Researcher: How does a minibinder grip a site that mixes an exposed strand edge, aromatic rings and acidic side chains? The target is a DUF2288 domain-containing protein from Mesorhizobium.

Target sequence: MKDGGPEYAQGDRVRLLRLSDEFLSGLPEEDVAELNTLIGREWTVEEWHEELGQLEISNALSQSATIHFAWVPPEWVERIR

Starting binder: MKRRRRYIFPRSAEAYSVALESIREREAEETGVDLLELSVAVDDGGEEPNASVTTRYRADPDDEVSVTVTASDDAVVITIEVDR

Structure prediction before any mutation:
């Protein structure tokens, strides 16, 4: 969490560790339930947006009908490599 | 075939411009839907977060396109489904 921020590249693998209560509060219950199933899962880095301090990540590993894309702070993920 | 993509991003103007551009590029590349106008308005003057999206798009006439938006205290979620 602390070094000069390792560079992320498209294709890197991360694990989503959390989504904050504020991120989820107010969404429909079925959306929250679905997002909760993705916490703890591996996501692929699509882009590091340095000017926002946000990672754009995607989860399509399940081959489900829905592909998720999320912009999250790097503190919410851990790099897997 | 059905293609559903869900995009979740922070409720901030800075994030909107980055996320909406990524969404536009991705949908054009992956589904062939050209999102000619895509903007998000989040009403936080009421009792609960409420969001709307304004879209204008061009797509293959055989495609059925659905765009919906929801919001939380800190996020916006745009769901785009393309059904051929």
């Amino acid at each position: 969490m602390k070094d000069g921020g390792p560079e992320y590249a498209q294709g890197d693998r991360v694990r989503l560790l959390r989504l904050s209560d504020e991120f989820l509060s107010g969404l429909p219950e079925e959306d929250v339930a679905e997002l909760n199933t993705l916490i703890g899962r591996e996501w692929t880095v699509e882009e590091w947006h340095e000017e926002l301090g946000q990672l754009e990540i995607s989860n399509a590993l399940s081959q489900s009908a829905t592909i998720h894309f999320a912009w999250v702070p790097p503190e919410w993920v851990e790099r897997i490599r | 075939m059905k293609r559903r993509r869900r995009y979740i991003f922070p409720r901030s103007a800075e994030a909107y411009s980055v996320a909406l551009e990524s969404i536009r590029e991705r949908e054009a590349e992956e589904t062939g839907v050209d999102l000619l106008e895509l903007s998000v308005a989040v009403d936080d003057g009421g009792e609960e977060p409420n969001a709307s999206v304004t879209t204008r798009y061009r797509a293959d006439p055989d495609d059925e396109v659905s765009v919906t938006v929801t919001a939380s205290d800190d996020a916006v979620v745009i769901t785009i489904e393309v059904d051929r």

Modeller: It has to satisfy backbone hydrogen bonds and cover nonpolar surface without stranding charges. All structures and outcomes here are computed, not measured.

Researcher: The starting binder is our working design. Its Ala71, in strand 4, grazes target Gly26 and Leu27. Would Ala71Val bind better or worse?

Modeller: Neither; it is predicted to be about the same. Valine also only brushes those residues, so alanine stays.

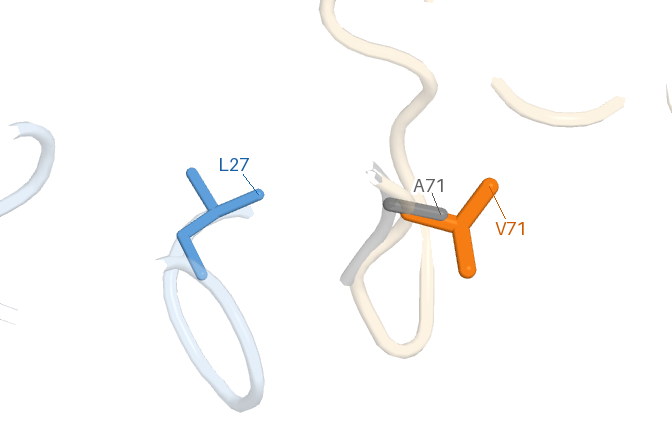
Ala71Val near target Leu27, with the old side chain gray, the new one orange and target residues blue. Throughout, dashed lines are the polar contacts of just the one model drawn; the discussion ignores those that don't recur across predictions.

Researcher: Binder Arg4, in strand 1, pairs with the backbone of target Ala65 and Ile67. Binder Ser72, in a loop, hydrogen-bonds to the backbone of target Glu22 and Phe23. In which direction do Arg4Gln and Ser72Asp push binding?

Modeller: Downward, in the prediction. Glutamine keeps the pairing, while aspartate bonds to target Ser25 and Gly26 instead. Losing serine's bonds may be the cost, though neither substitution is isolated.

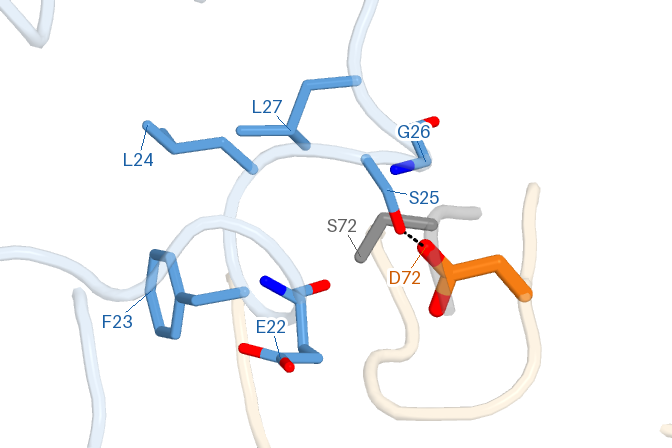
Ser72Asp beside target Glu22 through Leu27.

Researcher: Binder Ile8, in strand 1, rests against target Phe23 and Ala70, and the loop's Asp74 meets target Glu22 and Phe23. How should Ile8Asp with Asp74Pro rank against the working design?

Modeller: Far below it in predicted binding. Aspartate brings charge into a nonpolar patch, near target Asp31, and the backbone bond to target Trp71 goes. Proline loses the one to target Glu22. Both could contribute.

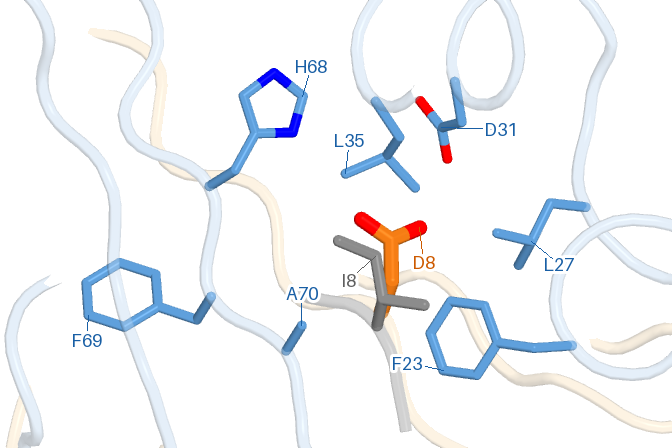
Ile8Asp among target Phe23, Leu27, Asp31 and Ala70.

Researcher: Binder Arg6, in strand 1, forms a salt bridge with target Glu34 and a hydrogen bond with His68. Would Arg6Thr, together with Asp74Tyr, bind weaker or stronger?

Modeller: Probably neither; the predictions are roughly equal. Threonine preserves the strand pairing, and tyrosine still lies against target Glu22 and Phe23. The salt bridge seems dispensable, but neither substitution is kept.

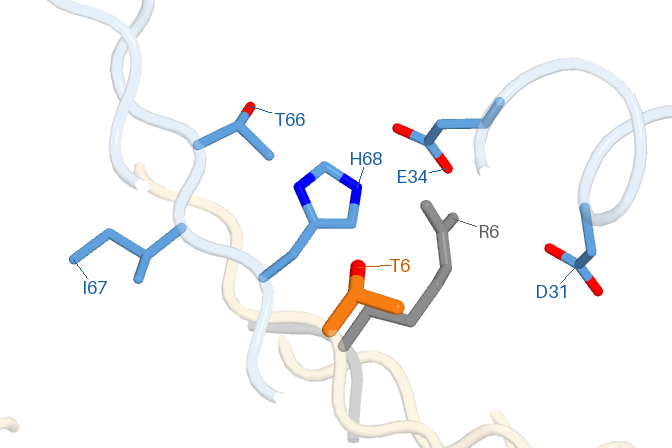
Arg6Thr near target Glu34, Thr66 and His68.

Researcher: Binder Ser72 also nestles against target Leu24, Ser25 and Leu27. Tell me if Ser72Trp compromises binding.

Modeller: Yes, predicted binding suffers. Tryptophan lies over target Gly26, Leu27 and Pro28 without serine's hydrogen bonds. Bulk apparently cannot replace a small hydroxyl that reaches the backbone.

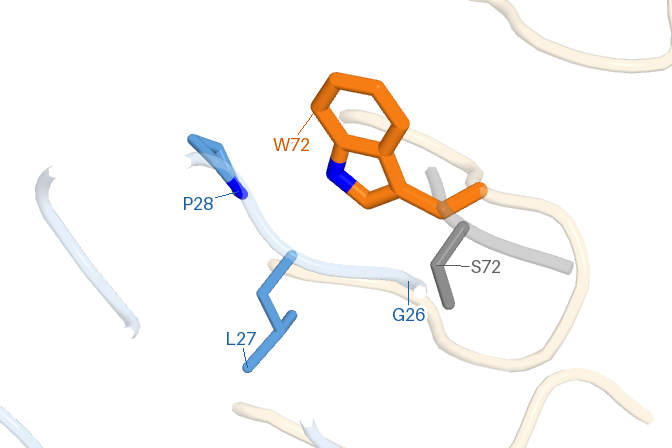
Ser72Trp by target Gly26, Leu27 and Pro28, with the old binder laid onto the new pose.

Researcher: Binder Asp74 sits near the like charge of target Glu22. Would Asp74Glu bind better or worse?

Modeller: About the same, as modelled. The longer acid retains both the backbone bond and the potential repulsion, so aspartate stays.

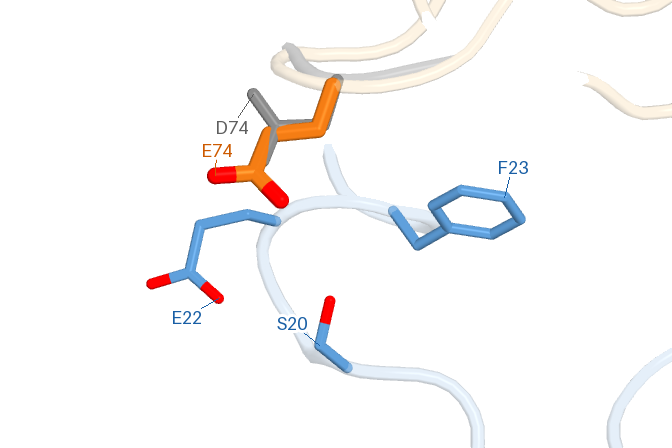
Asp74Glu near target Ser20, Glu22 and Phe23.

Researcher: Binder Tyr7, in strand 1, touches target Phe69 and Trp71, and binder Ala19, in helix 1, touches that same tryptophan. Which way do Tyr7Phe and Ala19Pro push binding?

Modeller: Sharply downward, by prediction. Phenylalanine keeps both aromatic contacts, whereas proline meets target His49 instead of Trp71. Proline lacks the amide hydrogen a helix needs, making it the likelier cause, though the pair leaves that unproven.

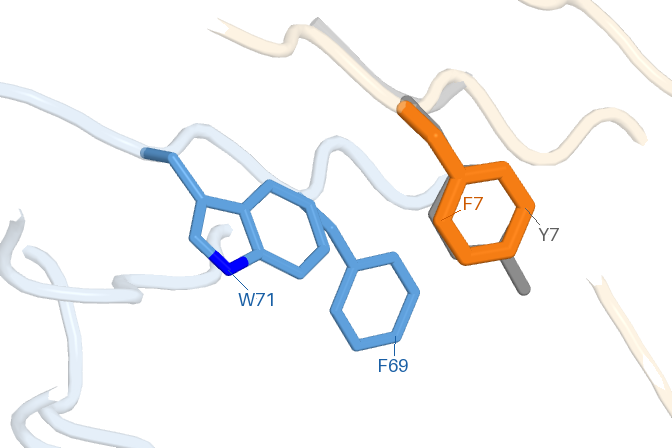
Tyr7Phe against target Phe69 and Trp71.

Researcher: The binder loop's Asp73 makes backbone bonds with target Glu22 and Ser25, and binder Ala75, in strand 5, touches target Phe23. Where does Asp73Met with Ala75Leu rank?

Modeller: Level with the working design in predicted binding, and it is not adopted. Methionine loses those bonds, and leucine meets target Ser20 instead. The contacts don't explain why the losses are tolerated.

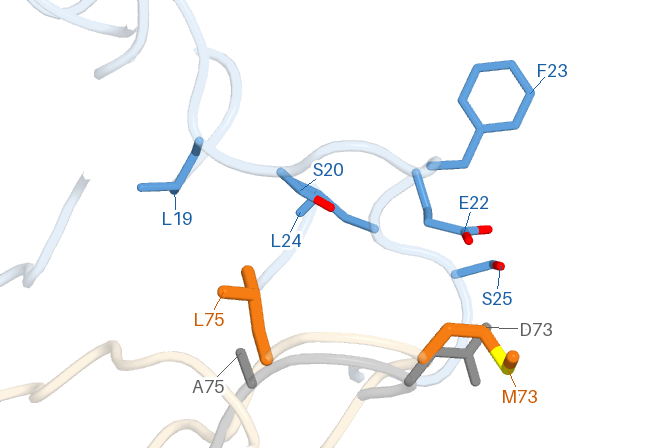
Asp73Met and Ala75Leu near target Ser20, Glu22, Phe23 and Ser25.

Researcher: Binder Phe9, in strand 1, leans on target Trp71. Would Phe9Trp bind weaker or stronger?

Modeller: Weaker, the prediction says. The ring contact persists, but binder Ser22 loses touch with target Trp71. The larger ring may disturb the packing around it.

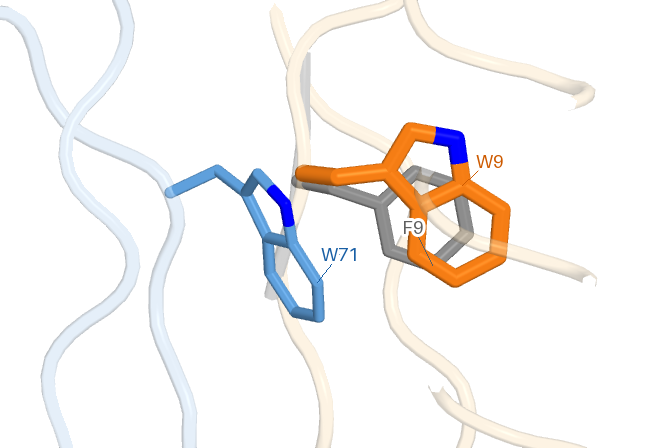
Phe9Trp beside target Trp71.

Researcher: Take binder Phe9 and Ala75 again, on target Trp71 and Phe23 respectively. Tell me if Phe9Leu with Ala75Glu compromises binding.

Modeller: Yes, it is expected to. Both contacts survive, but binder Arg6 loses its salt bridge. Leucine may cover the tryptophan less well, or glutamate may suit its nonpolar neighbour poorly.

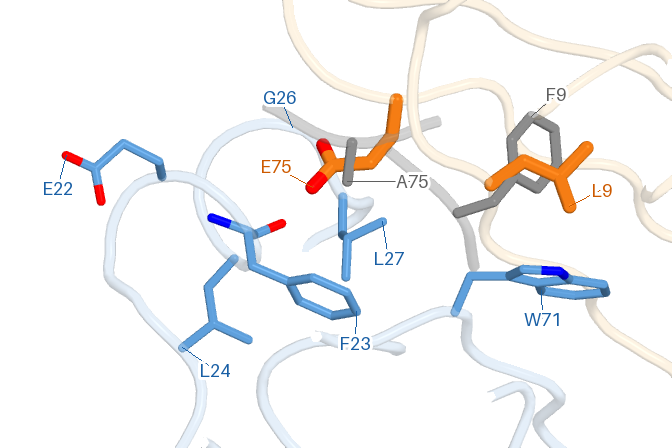
Phe9Leu and Ala75Glu with target Trp71, Glu22 and Phe23.

Researcher: Binder Ala75 offers target Phe23 only a methyl group. Would Ala75Phe bind better or worse?

Modeller: Neither, as computed. The ring also reaches target Glu22, while binder Arg6 loses several contacts. Extra bulk seems to bring no net benefit, so alanine stays.

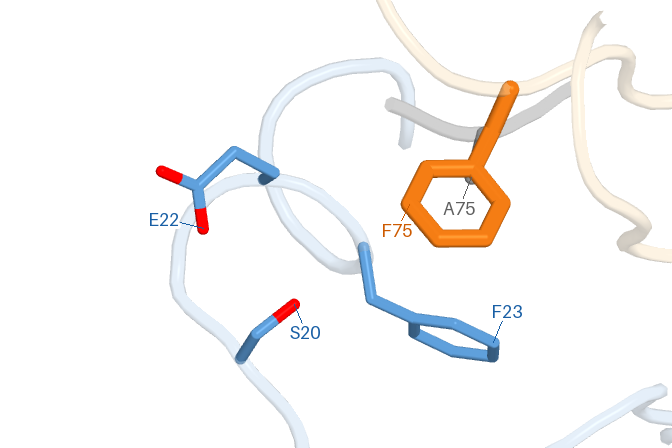
Ala75Phe near target Ser20, Glu22 and Phe23.

Researcher: Binder Ile8 and Phe9 together cover target Phe23, Ala70 and Trp71. In which direction do Ile8Ser and Phe9Trp push binding?

Modeller: Steeply downward, in the prediction. Serine keeps the backbone pairing but loses target Ala70. The drop exceeds that of Phe9Trp alone, suggesting that position 8 needs nonpolar bulk.

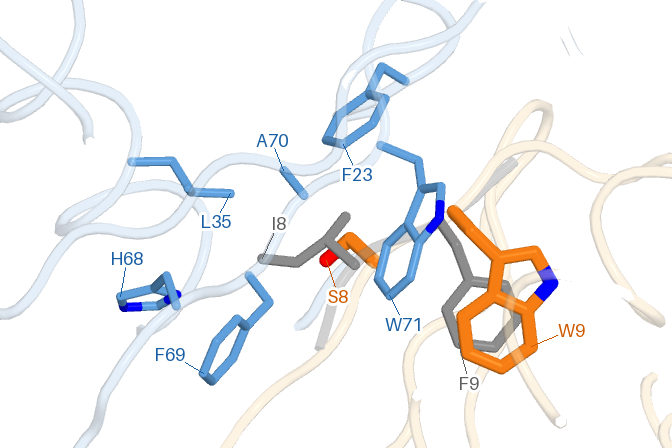
Ile8Ser and Phe9Trp among target Phe23, Leu35, Ala70 and Trp71.

Researcher: Binder Ser22, in helix 1, hydrogen-bonds to target Glu56 and touches Trp71. How should Ser22Glu rank?

Modeller: Level in predicted binding, so the starting sequence remains the working design. Glutamate keeps the tryptophan contact but loses the hydrogen bond and approaches target Glu47 and Glu56. Why those like charges are tolerated is unclear from the contacts.

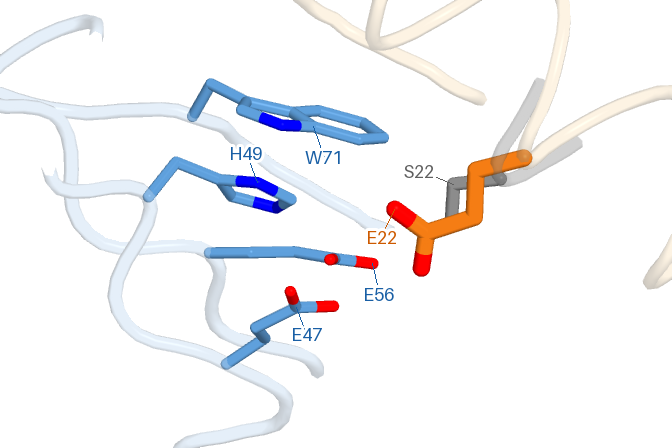
Ser22Glu near target Glu47, His49, Glu56 and Trp71.

Researcher: Binder Arg6 reaches target Glu34, Thr66 and His68. Would Arg6Val bind weaker or stronger?

Modeller: Stronger, by prediction, and it joins the working design. Valine keeps the backbone bonds to target Ile67 and Phe69 and rests on His68, while binder Arg4 gains a salt bridge to target Asp31. Valine may steady the strand and leave room for that arginine. Threonine also favors strands, but it is more polar and came with a second substitution.

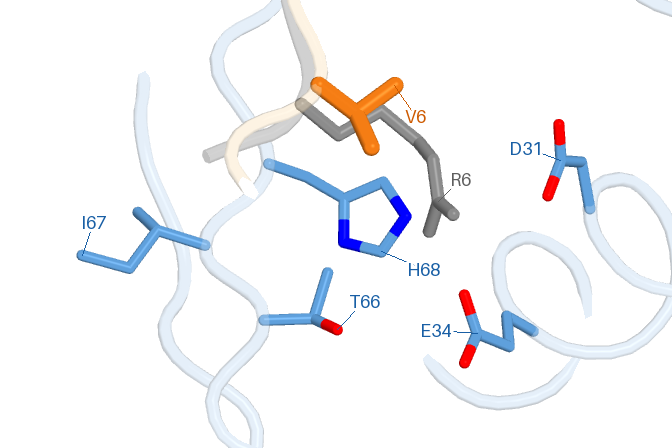
Arg6Val near target Asp31, Glu34 and His68.

Researcher: In this design, binder Ser22 still bonds to target Glu56, and binder Thr70, in strand 4, skims target Leu27 and Pro28. Tell me if Ser22Arg with Thr70Ala compromises binding.

Modeller: It doesn't; predicted binding strengthens, and both are carried forward. Arginine forms salt bridges with target Glu47 and Glu56 and lies against His49 and Trp71. Alanine settles on target Pro28. Charge pairing is a plausible reason, but the two effects cannot be separated.

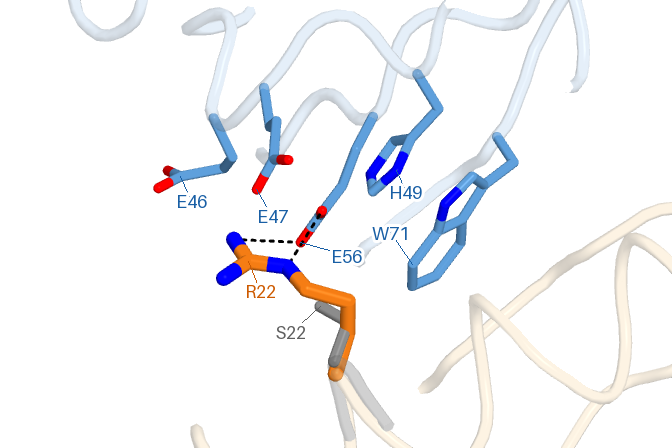
Ser22Arg among target Glu47, His49, Glu56 and Trp71.

Researcher: Binder Ile8 now touches target Phe23, Leu35 and Ala70, while binder Thr31, in helix 1, has no steady contact. Would Ile8Leu with Thr31His bind better or worse?

Modeller: About the same, as modelled, and neither is kept. Leucine reproduces isoleucine's contacts, and histidine just brushes target Ile67. The patch seems to accept either aliphatic shape.

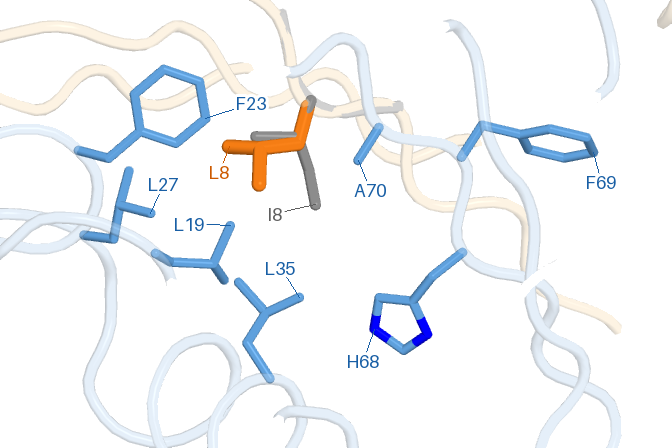
Ile8Leu among target Phe23, Leu35 and Ala70.

Researcher: Binder Glu14, in helix 1, grazes target Leu52, and binder Ser72 still bonds to the target backbone. Which way do Glu14Pro and Ser72Met push binding?

Modeller: Far downward, in the prediction. Methionine touches target Gly26 and Leu27 without serine's hydrogen bonds. Proline still only grazes the target but may distort the helix, so both could matter.

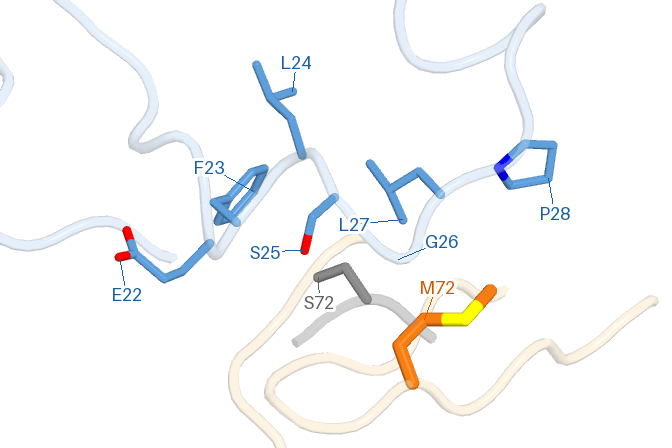
Ser72Met beside target Glu22 through Pro28.

Researcher: Which design comes out best overall?

Modeller: The one carrying Arg6Val, Ser22Arg and Thr70Ala. It is predicted to bind better than the start, with a confidently modelled interface.

Final binder: MKRRRVYIFPRSAEAYSVALERIREREAEETGVDLLELSVAVDDGGEEPNASVTTRYRADPDDEVSVTVAASDDAVVITIEVDR

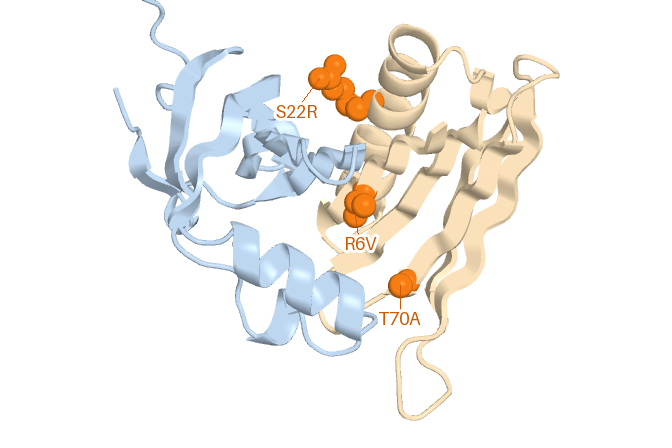
The final complex, with the target pale blue, the binder pale orange and side chains that differ from the start as orange spheres.

Researcher: What does this target want from a binder?

Modeller: The predictions favor a strand whose positions 4, 6 and 8 pair with the target backbone from Ala65 to Trp71, with valine at 6 and isoleucine or leucine at 8. Around target Trp71, they favor an aromatic ring at binder position 7, phenylalanine at 9 and alanine at 19. Binder Arg22 and Arg26 complement the acidic patch of target Glu46, Glu47 and Glu56, although the gain with Arg22 comes jointly with alanine at binder position 70. The loop does best with serine at 72, while positions 73 to 75 accept several changes.

They argue against a small polar or acidic residue at 8, against tryptophan at 9, and against trading serine's hydrogen bonds at 72 for bulk. Proline in the helix or at 74 also looks risky, though it appears only alongside other substitutions.